The target was the DNA repair protein RecO from Alphaproteobacteria.

Target sequence: MKWDDTGLILSSRRHGDNSLILSVLTMKHGKHSGFVRHKVTKKNSFIYEIGNVLDLTWTGRLEDQLGYYRCELIKSYSYNFFDNPLNLLALNSFCEMQNNFLPERESYKNLYRESLHFLKIVNYNNFDWLCDYIRWELKFLAELGYGIDLTSCAVTGQKEDLSFVSPKTGRAISASAAGVWKKRLLALPRFLVNSNISNIDKNSIIDGINLTSFFLKKHLSMLGLKLPGSRDRFINEIHKINLD

Starting minibinder sequence: MGRRERRREVAKFRREFAQLLVEADISPEKDWPEIVEKLLRLVRETPPEVVAELYDEQVENLRRLGEAQGPALEELLQSVEEALRFGYRIYGGR

Predicted structure:
């Protein structure tokens, strides 16, 4: 069995002196592992870093075998992350979430596209990309079947003034409808309702993380799974930044 | 009823009805009958001309909530719709 694809490296583990086992989110073949044998040197090891996008040929006798990758680097994004602790933690969380929770060999083309978009926008100049990390987590939830409906108020149907989310249904609730119940609802930051707003206010980022964290924990616990420690470390680092 | 007073009563009913629907949305099934009783009281205590003005809007809100929560709440909410319809018919709505 043999196929060609493009893919994002989620995990890279040493296997002997010159070899690696890669876990890759591929565009057409889903999350898929493969062995890079006898080709890894100090001079070319940069190709196999997490966050890099590869052109791949996978070969195996049976589809469920580990198999072998022949790789060519298409794009490296690692330089956007490795020189800053916050950015590196984001990359680790982003990759480990997908590696741990996506079903193997199932194609998620929309999530793949959104994942590449996130990698392109992360930078060292500002913290606006934290909004996009949170938007990515909502997309991740949606692709797993646990999407949040932020299009209108769950009780009034109105599209304006969406300020909360029902922890029970995952649907937006307007401020006027929430009334005295707002303390039992999840806060909905504006940047999640309007994609043109990059709200860098720390409280908005924390509200967004609390929102995605609630639904991630809710749905993963039903599967007997826990959020990875890399995500906890990323969130802890977010609390330390100064956004004014 | 005067125009200004009716506008205030419409806004009040809209707000209070929506807040009770949020209470139902976030509450466990065991609490739904009490919340439905609150909805019924609100409808019955509101002037029929205000209920009639908001009939279509609130029936749609009840449908939206019931679809999100499932058949047990849908069944309970039928009594609230019937109360809205009674007020609607008294004032000469549709």
């Amino acid at each position: 069995m043999k196929w060609d694809d493009t893919g994002l490296i989620l995990s890279s583990r040493r296997h002997g002196d010159n070899s690696l086992i890669l876990s890759v989110l591929t565009m057409k073949h889903g999350k898929h592992s493969g062995f890079v044998r006898h080709k890894v040197t100090k001079k070319n090891s940069f190709i196999y870093e997490i966050g890099n996008v590869l052109d791949l040929t996978w070969t195996g006798r049976l589809e469920d075998q580990l198999g072998y990758y022949r790789c060519e680097l298409i794009k490296s994004y690692s330089y956007n992350f490795f020189d800053n602790p916050l950015n590196l933690l984001a990359l680790n969380s982003f990759c480990e979430m997908q590696n741990n929770f996506l079903p193997e060999r199932e194609s998620y083309k929309n999530l793949y596209r959104e994942s590449l978009h996130f990698l392109k926008i992360v930078n060292y100049n500002n913290f606006d990309w934290l909004c996009d990390y949170i938007r990515w987590e909502l997309k991740f939830l949606a692709e797993l079947g646990y999407g949040i409906d932020l299009t209108s108020c769950a009780v009034t149907g109105q599209k304006e003034d969406l300020s909360f989310v029902s922890p029970k249904t995952g649907r937006a609730i307007s401020a006027s409808a929430a009334g005295v119940w707002k303390k039992r609802l999840l806060a909905l930051p504006r940047f999640l309702v309007n994609s043109n707003i990059s709200n860098i206010d720390k409280n908005s980022i924390i509200d967004g993380i609390n929102l995605t964290s609630f639904f991630l924990k809710k749905h993963l616990s039903m599967l007997g799974l826990k959020l990875p420690g890399s995500r906890d470390r990323f969130i802890n680092e977010i609390h330390k930044i100064n956004l004014d | 009823m005067g125009r200004r007073e009716r506008r205030r009563e419409v806004a009040k009913f809209r707000r209070e009805f929506a807040q009770l629907l949020v209470e139902a949305d976030i509450s466990p099934e065991k609490d739904w009958p009490e919340i439905v009783e609150k909805l019924l009281r609100l409808v019955r205590e509101t002037p029929p001309e205000v209920v009639a003005e908001l009939y279509d809007e609130q029936v749609e809100n009840l449908r939206r909530l019931g679809e999100a929560q499932g058949p047990a709440l849908e069944e309970l909410l039928q009594s609230v719709e019937e109360a809205l319809r009674f007020g609607y018919r008294i004032y000469g709505g549709r």

All structures and binding outcomes described here were predicted by computer rather than measured.

The first round made two mutations in the binder's first helix, A18V and D25Y. Ala18 had rested against the target's Ala177, and Asp25 had formed a hydrogen bond with its Ser166. The variant was predicted to bind more weakly, so the starting design remained the running best. Val18 added a contact with target Thr156, while Tyr25 spread across Ala154, Val155, Ser166, Thr169 and Ile173, trading the Ser166 hydrogen bond for bonds to Thr169 and Lys168. However, binder residues Val22, Asn61 and Gln69 all lost some packing, which suggested that the added bulk had unsettled the surrounding fit.

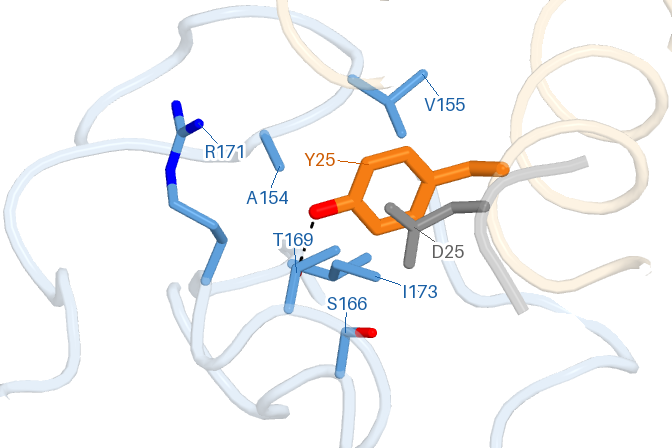
D25Y is shown with the old side chain in gray, the new one in orange, and target residues including Val155, Ser166 and Thr169 in blue. These views use one predicted model apiece and draw its polar contacts as dashes; the text counts only contacts that most of the models share.

Round two combined N61R and A68V in the third helix. Asn61 had lain against the target's Val155 and Thr156, whereas Ala68 had only grazed Thr169 and Arg171. Together the mutations were predicted to diminish binding and were dropped. Val68 reached target Arg171, but Arg61 kept only Thr156, and binder Arg64 lost its hydrogen bond to the target backbone at Val155. The long arginine may have fitted this loop less well than the compact asparagine.

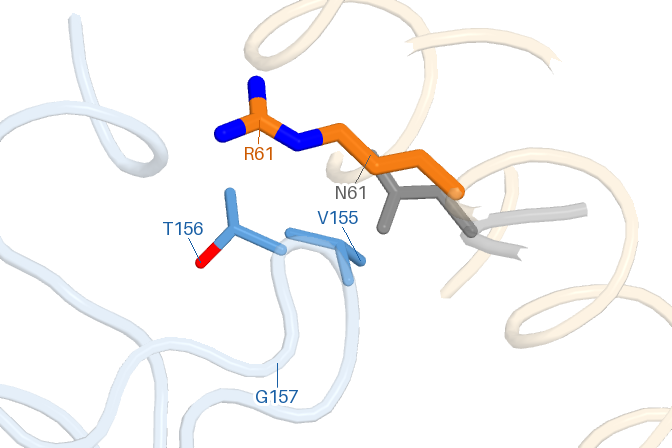
N61R is shown beside target residues Val155, Thr156 and Gly157.

In round three, I26L and S27Y altered the end of the first helix and the adjoining loop. Ile26 had touched the target's Trp181 and Arg184, and the backbone of Ser27 had hydrogen-bonded to its Lys168. By the score, the result was inferior to the running best. Leu26 kept Trp181 but exchanged Arg184 for target Pro167 and Leu185, while Tyr27 retained the backbone bond and engaged Trp181 and Arg184. Binder Val22 and Gln69 lost packing, so a shift in the helices' seating perhaps outweighed these gains.

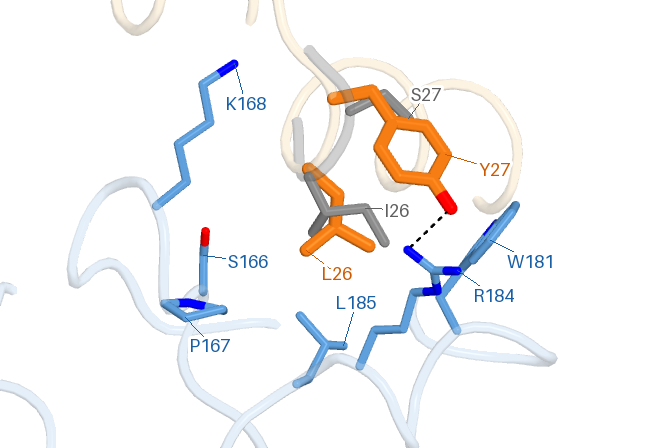
I26L and S27Y appear with target residues including Pro167, Lys168, Trp181 and Arg184.

Round four introduced D25H and I26Y, replacing the aspartate bonded to target Ser166 and the isoleucine beside target Trp181 and Arg184. This design was predicted to bind far more weakly. It could not be placed reliably on RecO, so its contacts were unknown. Two adjacent rings might have crowded the site.

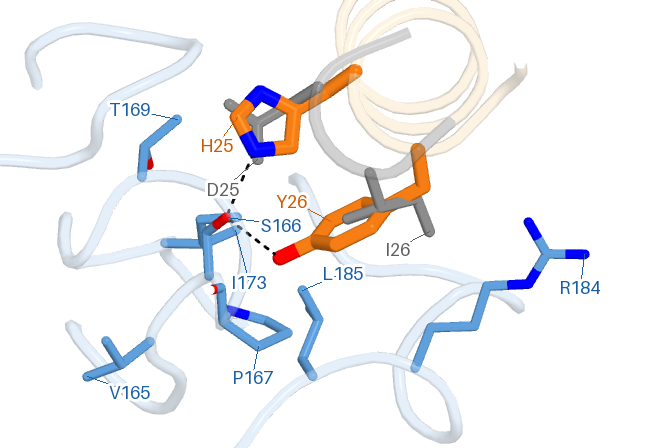
D25H and I26Y are drawn near target residues including Ser166, Pro167 and Arg184.

Round five paired A18I with V22I. Ala18 had met only the target's Ala177, while Val22 had sat in a hydrophobic patch formed by Val155, Ile173, Ala177 and Trp181. The pair proved inferior by the score. Ile22 kept the valine's partners, and Ile18 added target Thr156. As in round one, binder Gln19 gained hydrogen bonds to the target backbone while Asn61 and Gln69 lost packing. The recurrence suggested that a branched side chain at position 18 nudged the binder out of place, although neither round tested that change alone.

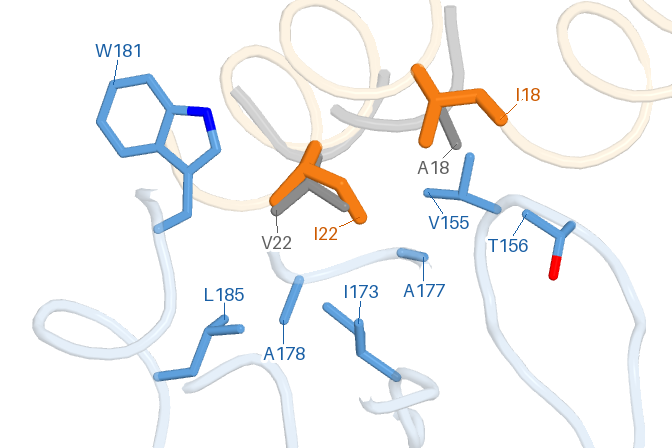
A18I and V22I are shown among target residues including Thr156, Ile173, Ala177 and Trp181.

Round six brought together L21Q, D25E, I26V and R64H. On the target, Leu21 had touched Val155, Asp25 had bonded to Ser166, and Ile26 had met Trp181 and Arg184. Arg64 had lain along target Ala154 and hydrogen-bonded to the Val155 backbone. The set was predicted to diminish binding greatly, and no dependable complex emerged. Reduced hydrophobic contact and altered hydrogen-bond geometry were both plausible causes.

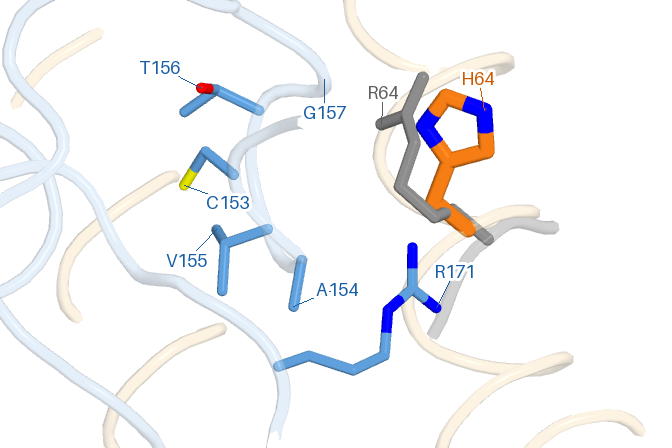
R64H appears beside target residues including Ala154, Val155 and Arg171.

The mutations of round seven, N61V and R64F, put hydrophobic side chains in place of two polar ones that had contacted the target loop from Ala154 to Thr156. The variant was far inferior by the score, and its position on the target was uncertain. Neither new side chain could donate a hydrogen bond, a possible drawback against a loop with exposed backbone.

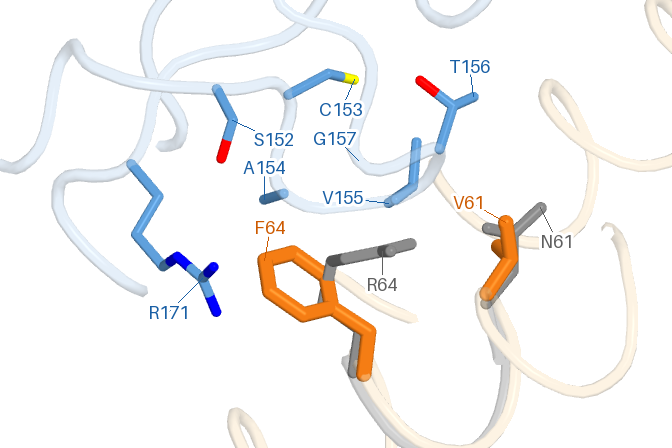
N61V and R64F are drawn with target residues Ser152 through Gly157 and Arg171.

Round eight tried L21I, I26M, N61Q and R64H. Leu21, Asn61 and Arg64 had all contacted the target loop around Val155, and Ile26 had leaned on target Trp181 and Arg184. Predicted to bind much more weakly, this design also lacked a trustworthy bound structure. It shared R64H with round six, raising the possibility that histidine was too short to replace arginine, though the accompanying mutations could also have been responsible.

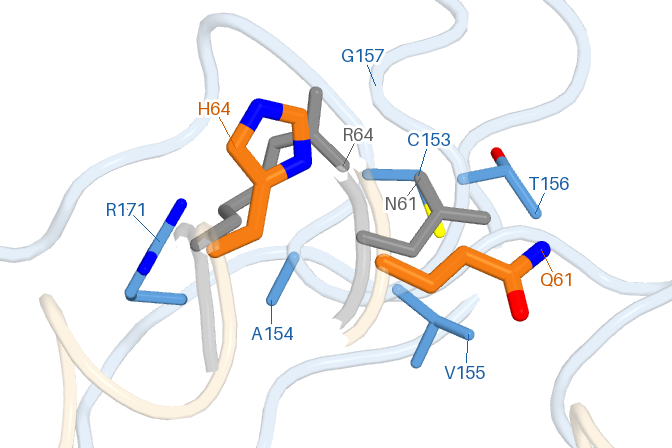
N61Q and R64H are shown near target residues including Ala154, Val155 and Thr156.

In round nine, D25P and R64E replaced the side chains that had hydrogen-bonded to the target's Ser166 and Val155 backbone, respectively. They were predicted to diminish binding sharply, leaving the starting design as the running best. No contacts could be assigned with confidence. Proline may have distorted the first helix, and glutamate could not have donated a hydrogen bond to a backbone carbonyl as arginine could.

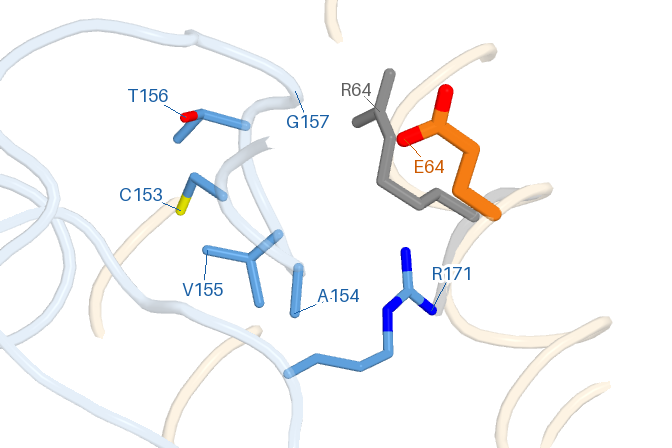
R64E, laid onto the earlier design's pose, is shown with target residues including Ala154 and Val155.

Round ten made Q69L and A72E. Gln69 had both touched and hydrogen-bonded to the target's Lys168, while Ala72, in the fourth helix, had made no lasting contact. The variant was predicted to bind more tightly and became the running best. Leu69 lay against Lys168 without the hydrogen bond, and Glu72 stayed off the interface. Leucine may have suited the lysine's hydrocarbon stem, or glutamate may have complemented the positive charge of this part of RecO from a distance.

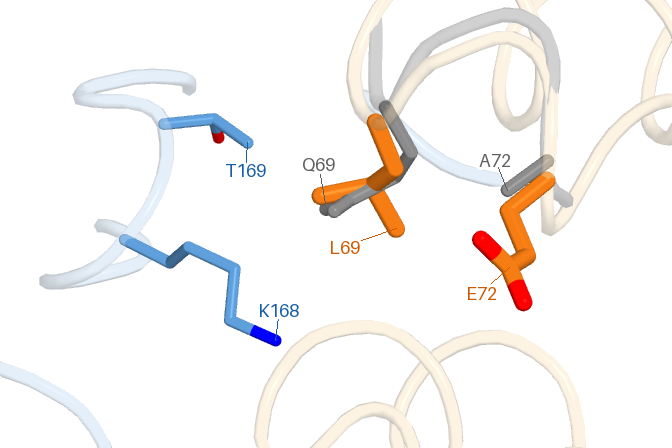
Q69L and A72E appear with target residues Lys168 and Thr169.

Round eleven added A52G and A68I to that design. Ala52 had no regular partner on the target, and Ala68 had only brushed its Arg171. These mutations were predicted to boost binding, and both were carried forward. Gly52 remained out of contact, but Ile68 settled against target Ala154, Thr169 and Arg171. Filling that space with a larger nonpolar side chain was the likeliest source of the gain. The smaller valine in round two had reached only Arg171, and any benefit could have been masked by N61R.

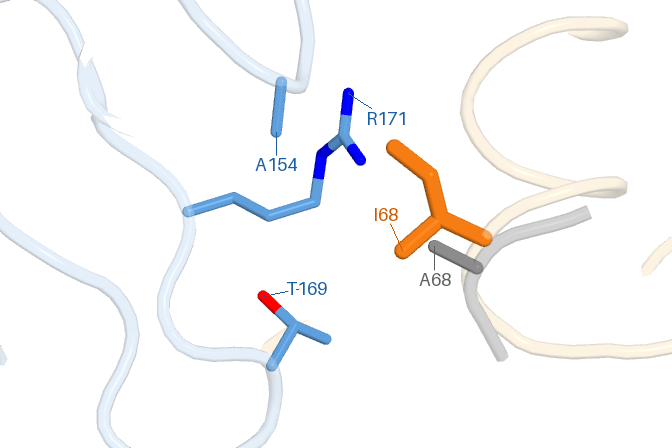
A68I is shown with target residues Ala154, Thr169 and Arg171.

Round twelve shortened two side chains of the first helix through Q19N and E23D. Gln19 had touched target Gly179 and bonded through its own backbone to Trp181, against which binder Glu23 also lay. The design was markedly inferior to the running best by the score. Asn19 gained hydrogen bonds to the target's Trp181 and Ala178 backbone but left Gly179, and Asp23 still touched Trp181. Binder Asn61 and Arg64 lost packing against target Val155 and Ala154, respectively. The shorter side chains may have drawn the first helix inward at the expense of the third.

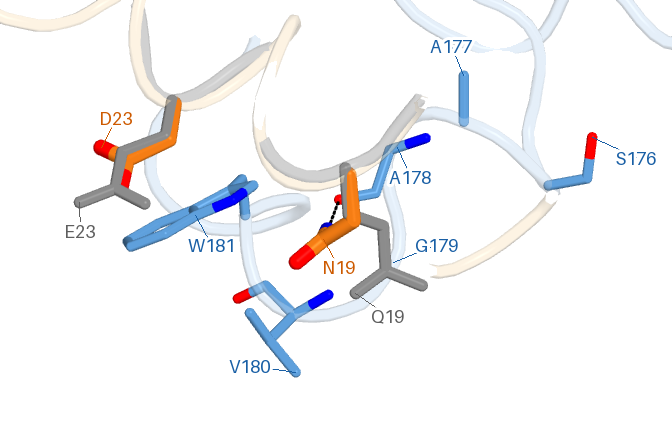
Q19N and E23D are drawn beside target residues Ser176 through Trp181.

Round thirteen changed the fourth helix with Q78R, E81A, A83E and F86K, at positions that had made no persistent contact with RecO. This variant was superior by the score and became the running best. The new residues did not engage the target either, so contacts did not explain the gain. An effect on the binder's fold or charge distribution was possible.

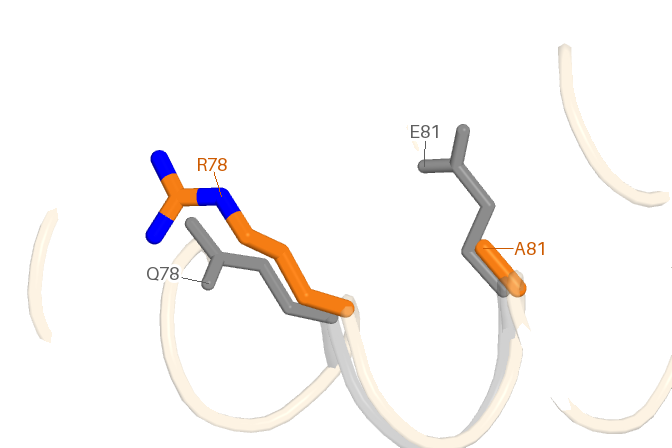
Q78R and E81A are shown with no target residue near enough to be drawn.

Round fourteen tested V22I with S27D. Val22 had occupied the hydrophobic patch between target Val155 and Trp181, and the Ser27 backbone had bonded to target Lys168. The variant was predicted to bind far more weakly and was set aside, with no reliable binding geometry. Isoleucine, also present in round five, may have been too large for the patch, or aspartate may have disturbed the binder's loop.

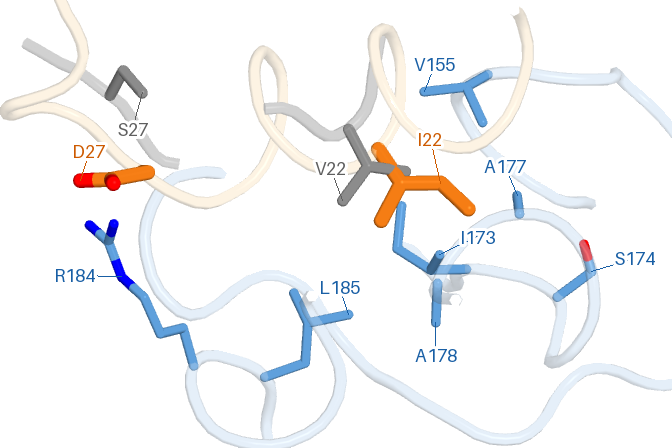
V22I and S27D, superimposed on the earlier design's pose, appear with target residues including Val155, Ile173 and Arg184.

Round fifteen combined E23N, A24G, I26V and L65F. Glu23 and Ile26 had both rested on target Trp181, with Ile26 also reaching Arg184. Ala24 had only skimmed target Lys168, as Leu65 had Ala154 and Val155. The mutations were predicted to diminish binding severely and were not kept. With no credible complex to inspect, the cause was uncertain, but glycine could have loosened the helix while the shorter side chains covered less of Trp181.

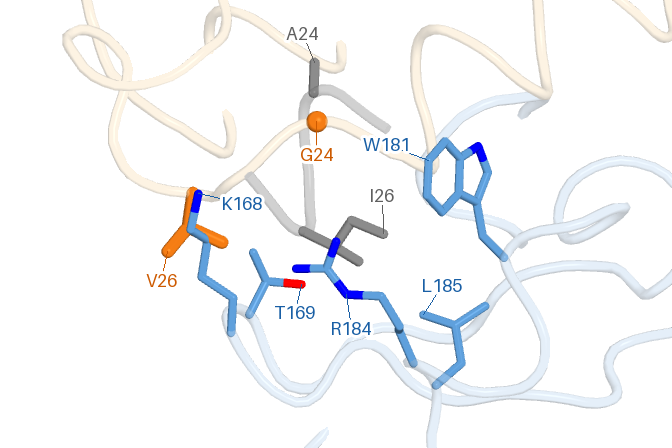
I26V and A24G, placed on the earlier design's pose, are shown with target residues including Lys168, Trp181 and Arg184.

The best design overall came from round thirteen and carried A52G, A68I, Q69L, A72E, Q78R, E81A, A83E and F86K. It was predicted to bind far more tightly than the starting design, with a confidently modelled interface.

Final sequence: MGRRERRREVAKFRREFAQLLVEADISPEKDWPEIVEKLLRLVRETPPEVVGELYDEQVENLRRLGEILGPELEELLRSVAEELRKGYRIYGGR

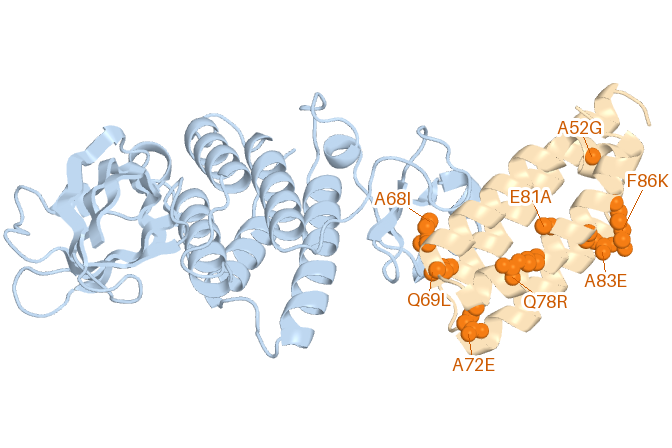
The whole final complex is shown with the target in pale blue, the binder in pale orange, and side chains that differ from the start as orange spheres.

Against this face of RecO, the predictions favored keeping the first helix as it began. Its hydrophobic center used binder Leu21 against target Val155, Val22 in the patch of Val155, Ile173, Ala177 and Trp181, and Ile26 against Trp181 and Arg184. Around these, the preferred binder had a small Ala18, the reach of Gln19 and Glu23 toward target Gly179 and Trp181, and a short Asp25 bonded to target Ser166. The backbones of binder residues 25 and 27 held target Lys168.

On the third helix, the predictions favored polar Asn61 and long Arg64 against the target's Ala154 to Thr156 loop, with a hydrophobic Ile68 spanning Ala154, Thr169 and Arg171. Neither the hydrogen bond from binder Arg64 nor the Leu69 contact featured in the final interface, so those interactions appeared less central. Disfavored combinations included added bulk at binder positions 18 and 22, shorter side chains at 19 and 23, and replacements for Asp25, Ile26, Ser27, Asn61 or Arg64, although none of these changes was tested alone. Overall, the predictions favored filling unused space at the edge of the interface while preserving the existing fit of both helices.